Researcher: The target is a DUF59 domain-containing protein from Nitrososphaerota, possibly just one domain of it, and the binder is a 92-residue minibinder.

Target sequence: MDKEKVLDQIWENLSYVIDPEVGVSILDLNLVQKLELSDDGTVNIEVRMTTPACPAMLAYQLANDVVEALKKVPEVKKINFKLLDHYMADQINEAIKESLEEKPA

Starting binder: SGEEEDLEEILRLLARFLKFFRALARKAGVDIDAEEPEDPREAIEAIKEIVKKLVEEAPEPLREKFRKLREEAREYLKRFLEIIEARERENQ

A model of the two together, with the target as the first chain:
Amino acid sequence: MDKEKVLDQIWENLSYVIDPEVGVSILDLNLVQKLELSDDGTVNIEVRMTTPACPAMLAYQLANDVVEALKKVPEVKKINFKLLDHYMADQINEAIKESLEEKPA
Amino acid sequence: SGEEEDLEEILRLLARFLKFFRALARKAGVDIDAEEPEDPREAIEAIKEIVKKLVEEAPEPLREKFRKLREEAREYLKRFLEIIEARERENQ
């Protein structure tokens, strides 16, 4: 694959993901802490919230929006998502992992 | 209409949250007797019941987290309920 072109598409899609509490793109808030694309189409992404105390339902909503933005890129074959530094991070990360392992309907 | 689309969006978001709370219960070993909700009010009540059981039955290290989650959920779900009630008044 052309990794630079795929990464450009990934960043473009992520630019449309809005923090539901602030109403601003997660890129403008610098919430994406790590983004790596492997040759096999695996994406490793790490995201933080604006505060560790952000309501867990909003953090889960944001996590899903990030994952959906990545899924829209055809070359992305596997997503490893990690929410950082949130009081429910472990629970949210596990729920997202399970969701990613389910077959699309 | 925009009204039907709003309620449909609310139901979709509530279904996503219900999935999250069910995943929390499974991971915590809390048994949930869940039927699929057919409307947003049923979905809200299902979420409330799950978080109540999480607070009451989850392993001790998790209960304080789930108490905080219950407080957040009550406030957040109240906003959805207010929207639903406003739509119901408009239809009278």

Where do they meet?

Modeller: The binder's first and third helices lie against a site that includes the target's helical stretches Ala56 to Glu68 and Gln91 to Ser99, plus loop residues such as Pro55, Tyr87 and Met88. The complexes are modelled, so every structure and binding outcome here is a prediction, not a measurement. Each round alters the parent, meaning the best binder so far.

Researcher: Is binding gained or reduced with R16K?

Modeller: Neither; it's predicted to be about unchanged. Arg16, on the binder's first helix, packs against the target's Asn64 and forms a salt bridge with Asp65. Lysine keeps the charge but only grazes the target's Tyr60, so that bridge seems dispensable here. The parent stays.

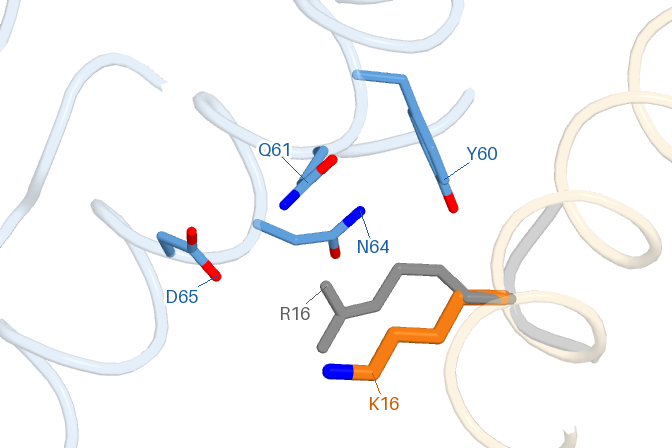
R16K near the target's Tyr60, Asn64 and Asp65, with the old side chain gray, the new one orange and target residues blue. Throughout, dashed lines are the polar contacts of just the one model drawn; some don't hold up in repeat predictions, and the text doesn't count them.

Researcher: Does F20M+L69F favour binding or disfavour it?

Modeller: It strongly disfavours it in the model. The first helix's Phe20 rests against the target's Tyr60, Ile92 and Ala95, while methionine reaches only Tyr60. On the third helix, Phe69 packs on the target's Ala56 and Met57, where leucine made only glancing contacts, and binder Lys65 stops packing on target Tyr87. Either replacement could be responsible.

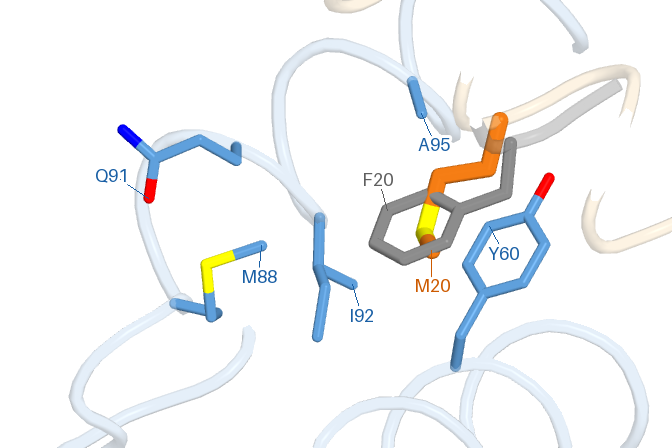
F20M beside the target's Tyr60, Ile92 and Ala95.

Researcher: Could L69I give the binder a tighter hold on the target?

Modeller: No, a looser hold is predicted. Isoleucine packs against the target's Ala56, Tyr87 and Met88, which leucine merely brushes. But binder Lys65 loses its hydrogen bond to target Gln91, and binder Tyr76 its bond to target Gln61. Branching close to the backbone may nudge the third helix out of place.

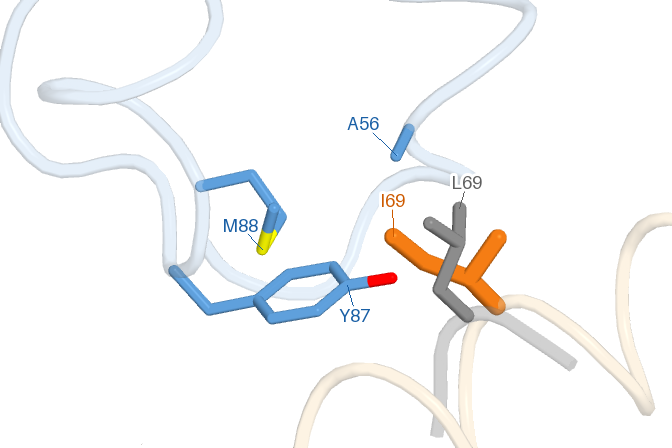
L69I among the target's Ala56, Tyr87 and Met88.

Researcher: Is predicted binding gained or reduced with F17S+K68R?

Modeller: Gained, and this becomes the parent. On the first helix, Ser17 trades phenylalanine's packing against the target's Met57 and Gln61 for a hydrogen bond to Gln61. That glutamine also picks up contacts with binder Arg16 and the backbone of binder Leu13. On the third helix, Arg68 lies against target Tyr87, as lysine did. The credit can't be divided between the replacements.

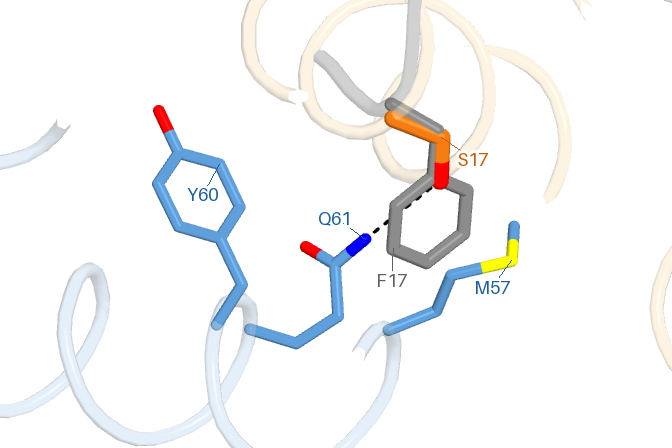
F17S near the target's Met57, Tyr60 and Gln61.

Researcher: Does A23S+E72V favour binding or disfavour it?

Modeller: It heavily disfavours it, and the prediction can't even place the binder reliably. In the parent, Ala23 on the first helix sits against target Ala95. Glu72, on the third, packs on the target's Pro55 and Tyr87 and hydrogen bonds to Tyr87 and the Ala56 backbone. Valine's side chain can't form those bonds, a plausible cause, though the serine may contribute.

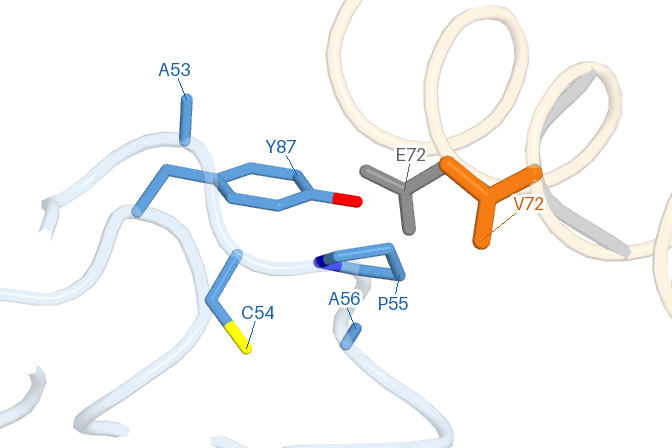
E72V, with the variant laid onto the parent's pose, near the target's Pro55, Ala56 and Tyr87.

Researcher: Could A23F give the binder a tighter hold?

Modeller: Yes, the modelled hold is tighter, and we carry it forward. Alanine packs only on target Ala95, whereas the ring spans Glu94, Ala95 and Glu98. Glutamates have nonpolar stems, so the ring probably covers surface that alanine leaves exposed. Binder Lys27 also gains a salt bridge to target Glu94.

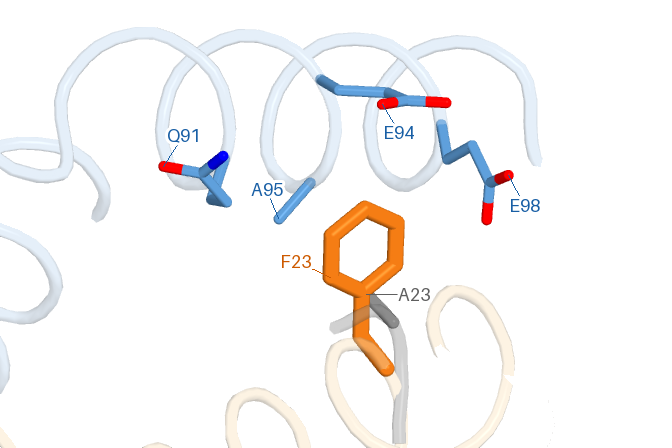
A23F alongside the target's Glu94, Ala95 and Glu98.

Researcher: With F21M+L24T, is binding gained or reduced?

Modeller: Neither; it's computed to be much the same, so the parent stands. Both sit on the first helix. Met21 takes over phenylalanine's contact with target Met57, while the smaller Thr24 hardly reaches the target's Met88 and Gln91, where leucine packed. New packing of binder Phe20 on Gln91 may compensate.

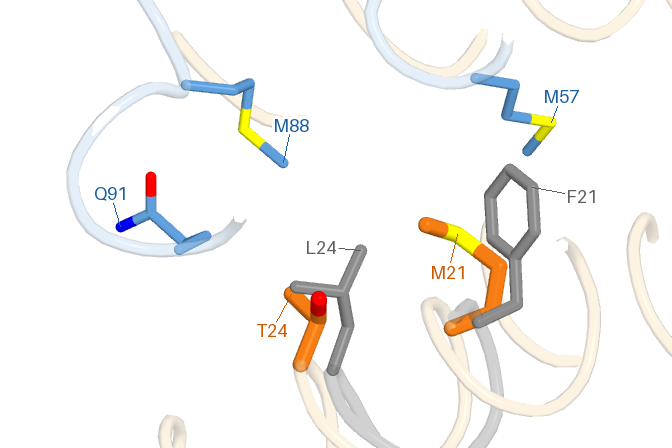
L24T and F21M with the target's Met57, Met88 and Gln91.

Researcher: Does F20I favour binding or disfavour it?

Modeller: It's predicted to disfavour it sharply. Like methionine earlier, isoleucine keeps target Tyr60 but loses Ile92 and Ala95. Binder Lys19 also lets go of the target's Ser99 and Glu102. This replacement comes alone, so it suggests that being hydrophobic isn't enough: the position seems to need a broad ring bridging both target helices.

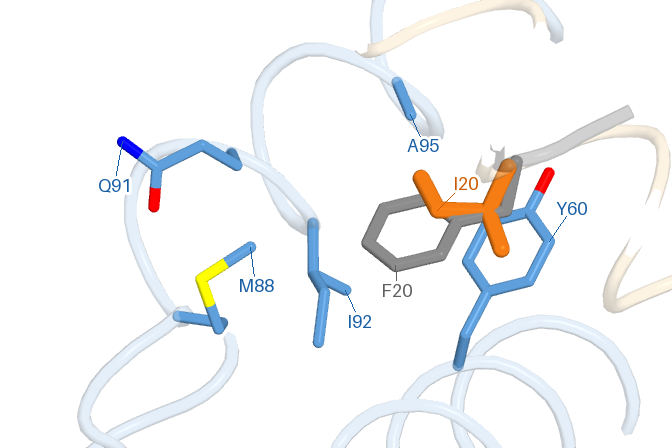
F20I amid the target's Tyr60, Ile92 and Ala95.

Researcher: Could E90M tighten the hold?

Modeller: No, the expected hold stays similar, and we keep the parent. Position 90 lies near the end of the binder's third helix, and neither glutamate nor methionine makes lasting contact with the target.

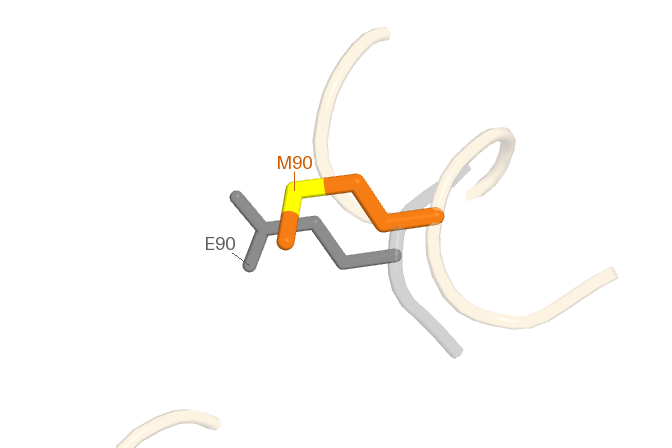
E90M, with no target residue close enough to draw.

Researcher: Is binding gained or reduced with L13N?

Modeller: Neither, by the prediction, so it isn't kept. On the first helix, Leu13 packs on target Gln61 and hydrogen bonds to it through its backbone. Asparagine also packs there and bonds through its side chain, but binder Arg16 and Ser17 lose their bonds to Gln61. The glutamine seems simply to exchange partners.

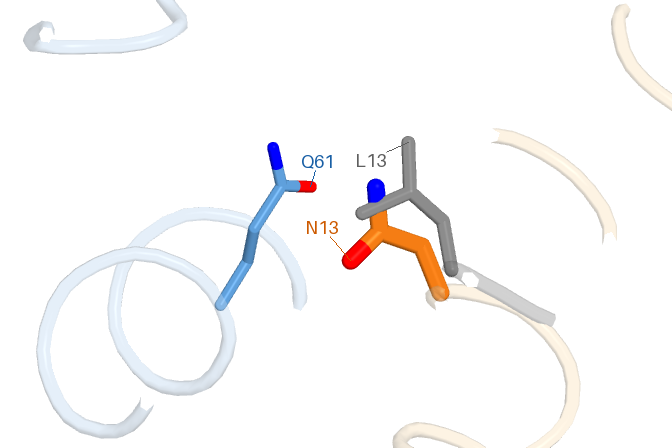
L13N next to the target's Gln61.

Researcher: Does L69E+A73Q+L77V favour binding or disfavour it?

Modeller: Neither, it seems from the model, and the parent remains. All are on the third helix. Unlike leucine, Glu69 hydrogen bonds to the target's Tyr87 and the backbone of Ala56 and Met57. Gln73 packs on the target's Pro55 and Met57, where alanine scarcely reached. However, Val77 loses leucine's contact with Met57, and the first helix loses hydrogen bonds to target Gln61. Gains and losses may cancel.

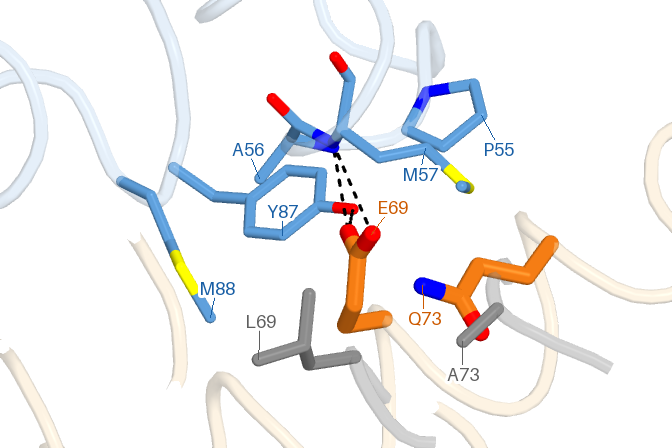
L69E and A73Q by the target's Pro55, Ala56, Met57 and Tyr87.

Researcher: Could K27I+L69F+Y76D give a tighter hold?

Modeller: No, a much looser one is predicted. Ile27, on the first helix, gives up lysine's salt bridges to the target's Glu94 and Glu98. Phe69 again presses on the target's Ala56 and Met57. Asp76, on the third helix, abandons tyrosine's packing against the target's Met57 and Leu58, leaving a charge near a greasy patch. Any of these could hurt.

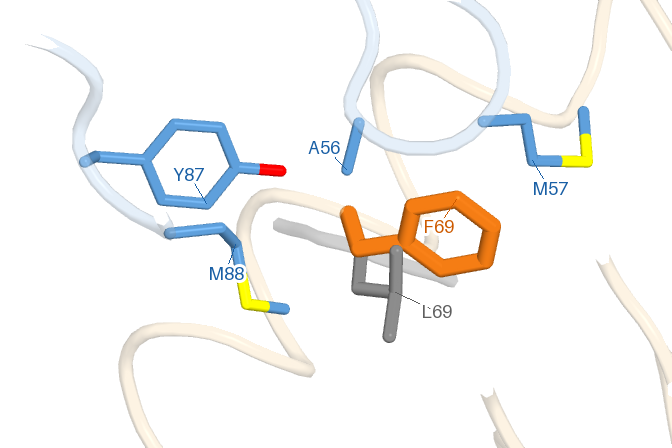
L69F near the target's Ala56, Met57, Tyr87 and Met88.

Researcher: Is binding gained or reduced with L13N+S17F+Y76V?

Modeller: Gained in the prediction, making this the new parent. Asn13 still packs on target Gln61, without leucine's backbone bond. Phe17 returns, exchanging serine's hydrogen bond for packing on the target's Met57 and Gln61. Val76 keeps tyrosine's contacts with the target's Met57 and Leu58 and adds Pro55. L13N alone made little difference, so closer nonpolar packing around Met57 is a reasonable guess, though neither of the other replacements is tested alone.

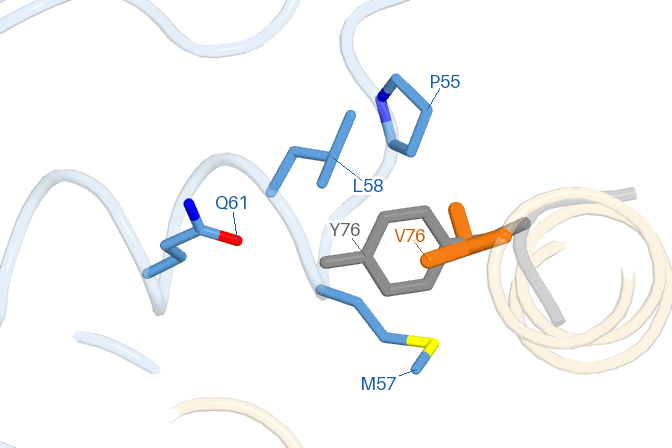
Y76V against the target's Pro55, Met57 and Leu58.

Researcher: Does I44R+P61E+N91L favour binding or disfavour it?

Modeller: Neither, as far as the model shows, so we stay with the parent. These lie in the binder's second helix, a loop and the end of the third helix, with no steady target contact before or after. Binder Lys19 loses its links to the target's Ser99 and Glu102, apparently at little cost.

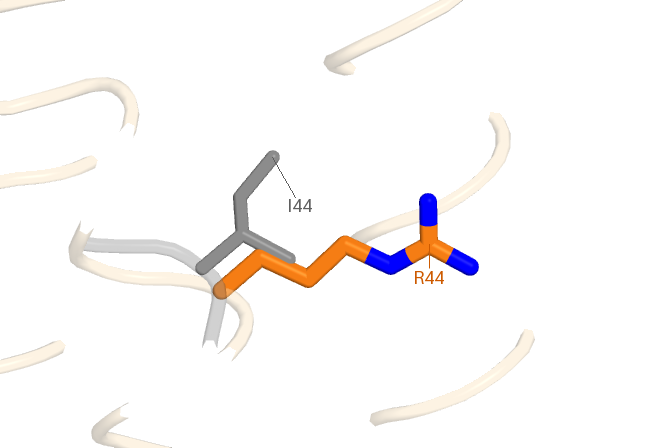
I44R, with no target residue near enough to show.

Researcher: Could R16E+K65M+A73M strengthen the binder's hold?

Modeller: No, the computed hold is looser. Glu16 still touches target Asn64, but loses arginine's salt bridges to the target's Asp65 and Glu68 and brings a like charge near them. On the third helix, Met65 keeps packing but forfeits lysine's hydrogen bonds to the target's Gln91 and Tyr87 backbone. Met73 reaches target Met57 better than alanine does, which probably can't offset the polar losses.

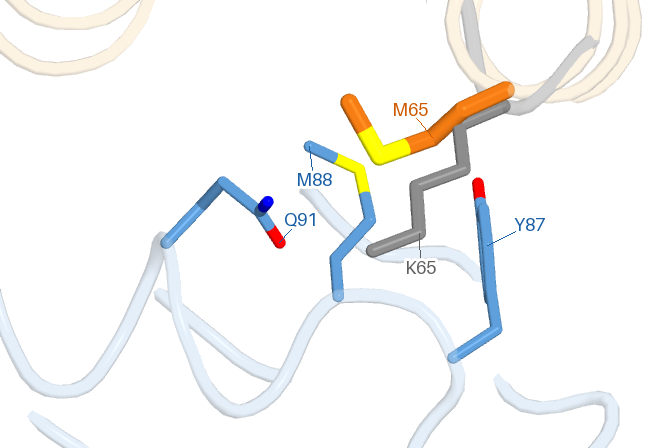
K65M beside the target's Tyr87, Met88 and Gln91.

Researcher: Is binding gained or reduced with R16S+F21L+E72V?

Modeller: Greatly reduced, the prediction says. Ser16 hydrogen bonds to the target's Gln61 and Asn64 but loses arginine's salt bridges. Leu21 no longer reaches target Met57 as phenylalanine did. Val72 keeps only target Pro55, losing glutamate's bonds to Ala56 and Tyr87. Several supports go together, so none can take the blame alone.

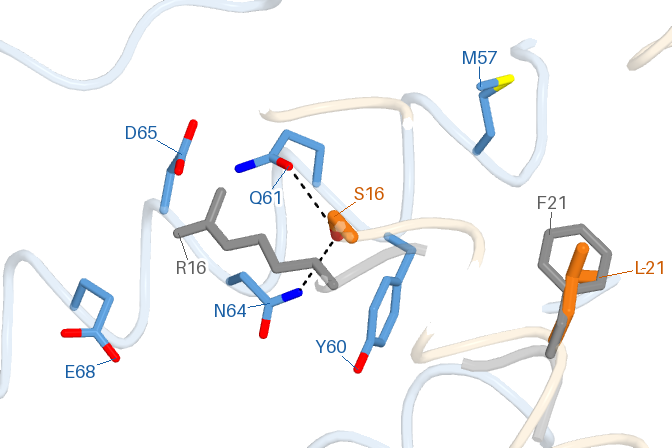
R16S and F21L with the target's Met57, Gln61, Asn64, Asp65 and Glu68.

Researcher: Does F23M+E72P favour binding or disfavour it?

Modeller: It disfavours it in the model. Met23 preserves the ring's contacts with the target's Glu94, Ala95 and Glu98. Pro72, like valine, touches only target Pro55, and proline can also distort a helix. The missing glutamate is the likelier cause, though it is never replaced on its own.

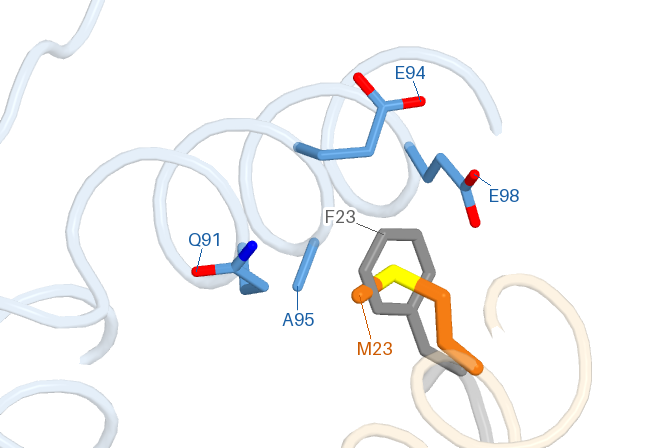
F23M along the target's Glu94, Ala95 and Glu98.

Researcher: Which design comes out best overall?

Modeller: The parent formed by L13N+S17F+Y76V. It differs from the start by L13N+A23F+K68R+Y76V, since position 17 is back to phenylalanine. Its predicted binding is far better than the start's, and its interface is modelled with confidence.

Final binder: SGEEEDLEEILRNLARFLKFFRFLARKAGVDIDAEEPEDPREAIEAIKEIVKKLVEEAPEPLREKFRRLREEAREVLKRFLEIIEARERENQ

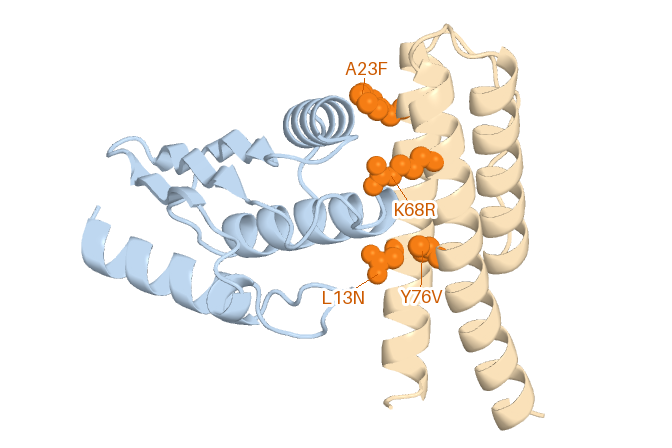
The whole final complex, with the target pale blue, the binder pale orange and side chains that differ from the start as orange spheres.

Researcher: So what does this target want from a binder?

Modeller: On the binder's first helix, the predictions favour Phe20 bridging the target's Tyr60, Ile92 and Ala95, and a large side chain at 23, preferably phenylalanine, covering Glu94 to Glu98. These have the clearest evidence. They also favour nonpolar cover around target Met57, supplied here by binder Phe17, Phe21, Val76 and Leu77, though serine at 17 is workable.

The favoured polar contacts rest on combined replacements and are less certain. Binder Glu72 bonds to the target's Tyr87 and Ala56 backbone, with binder Lys65 and Arg68 also resting against Tyr87. Positive side chains at binder positions 16 and 27 suit the target's acidic Asp65, Glu68 and Glu94.

The predictions argue against isoleucine at binder position 20 or 69. More tentatively, they argue against methionine at 20, phenylalanine at 69, acidic residues at 16 or 76, and removing Glu72. Replacements away from the interface bring no predicted benefit, and a new contact may be worth little when it displaces existing ones.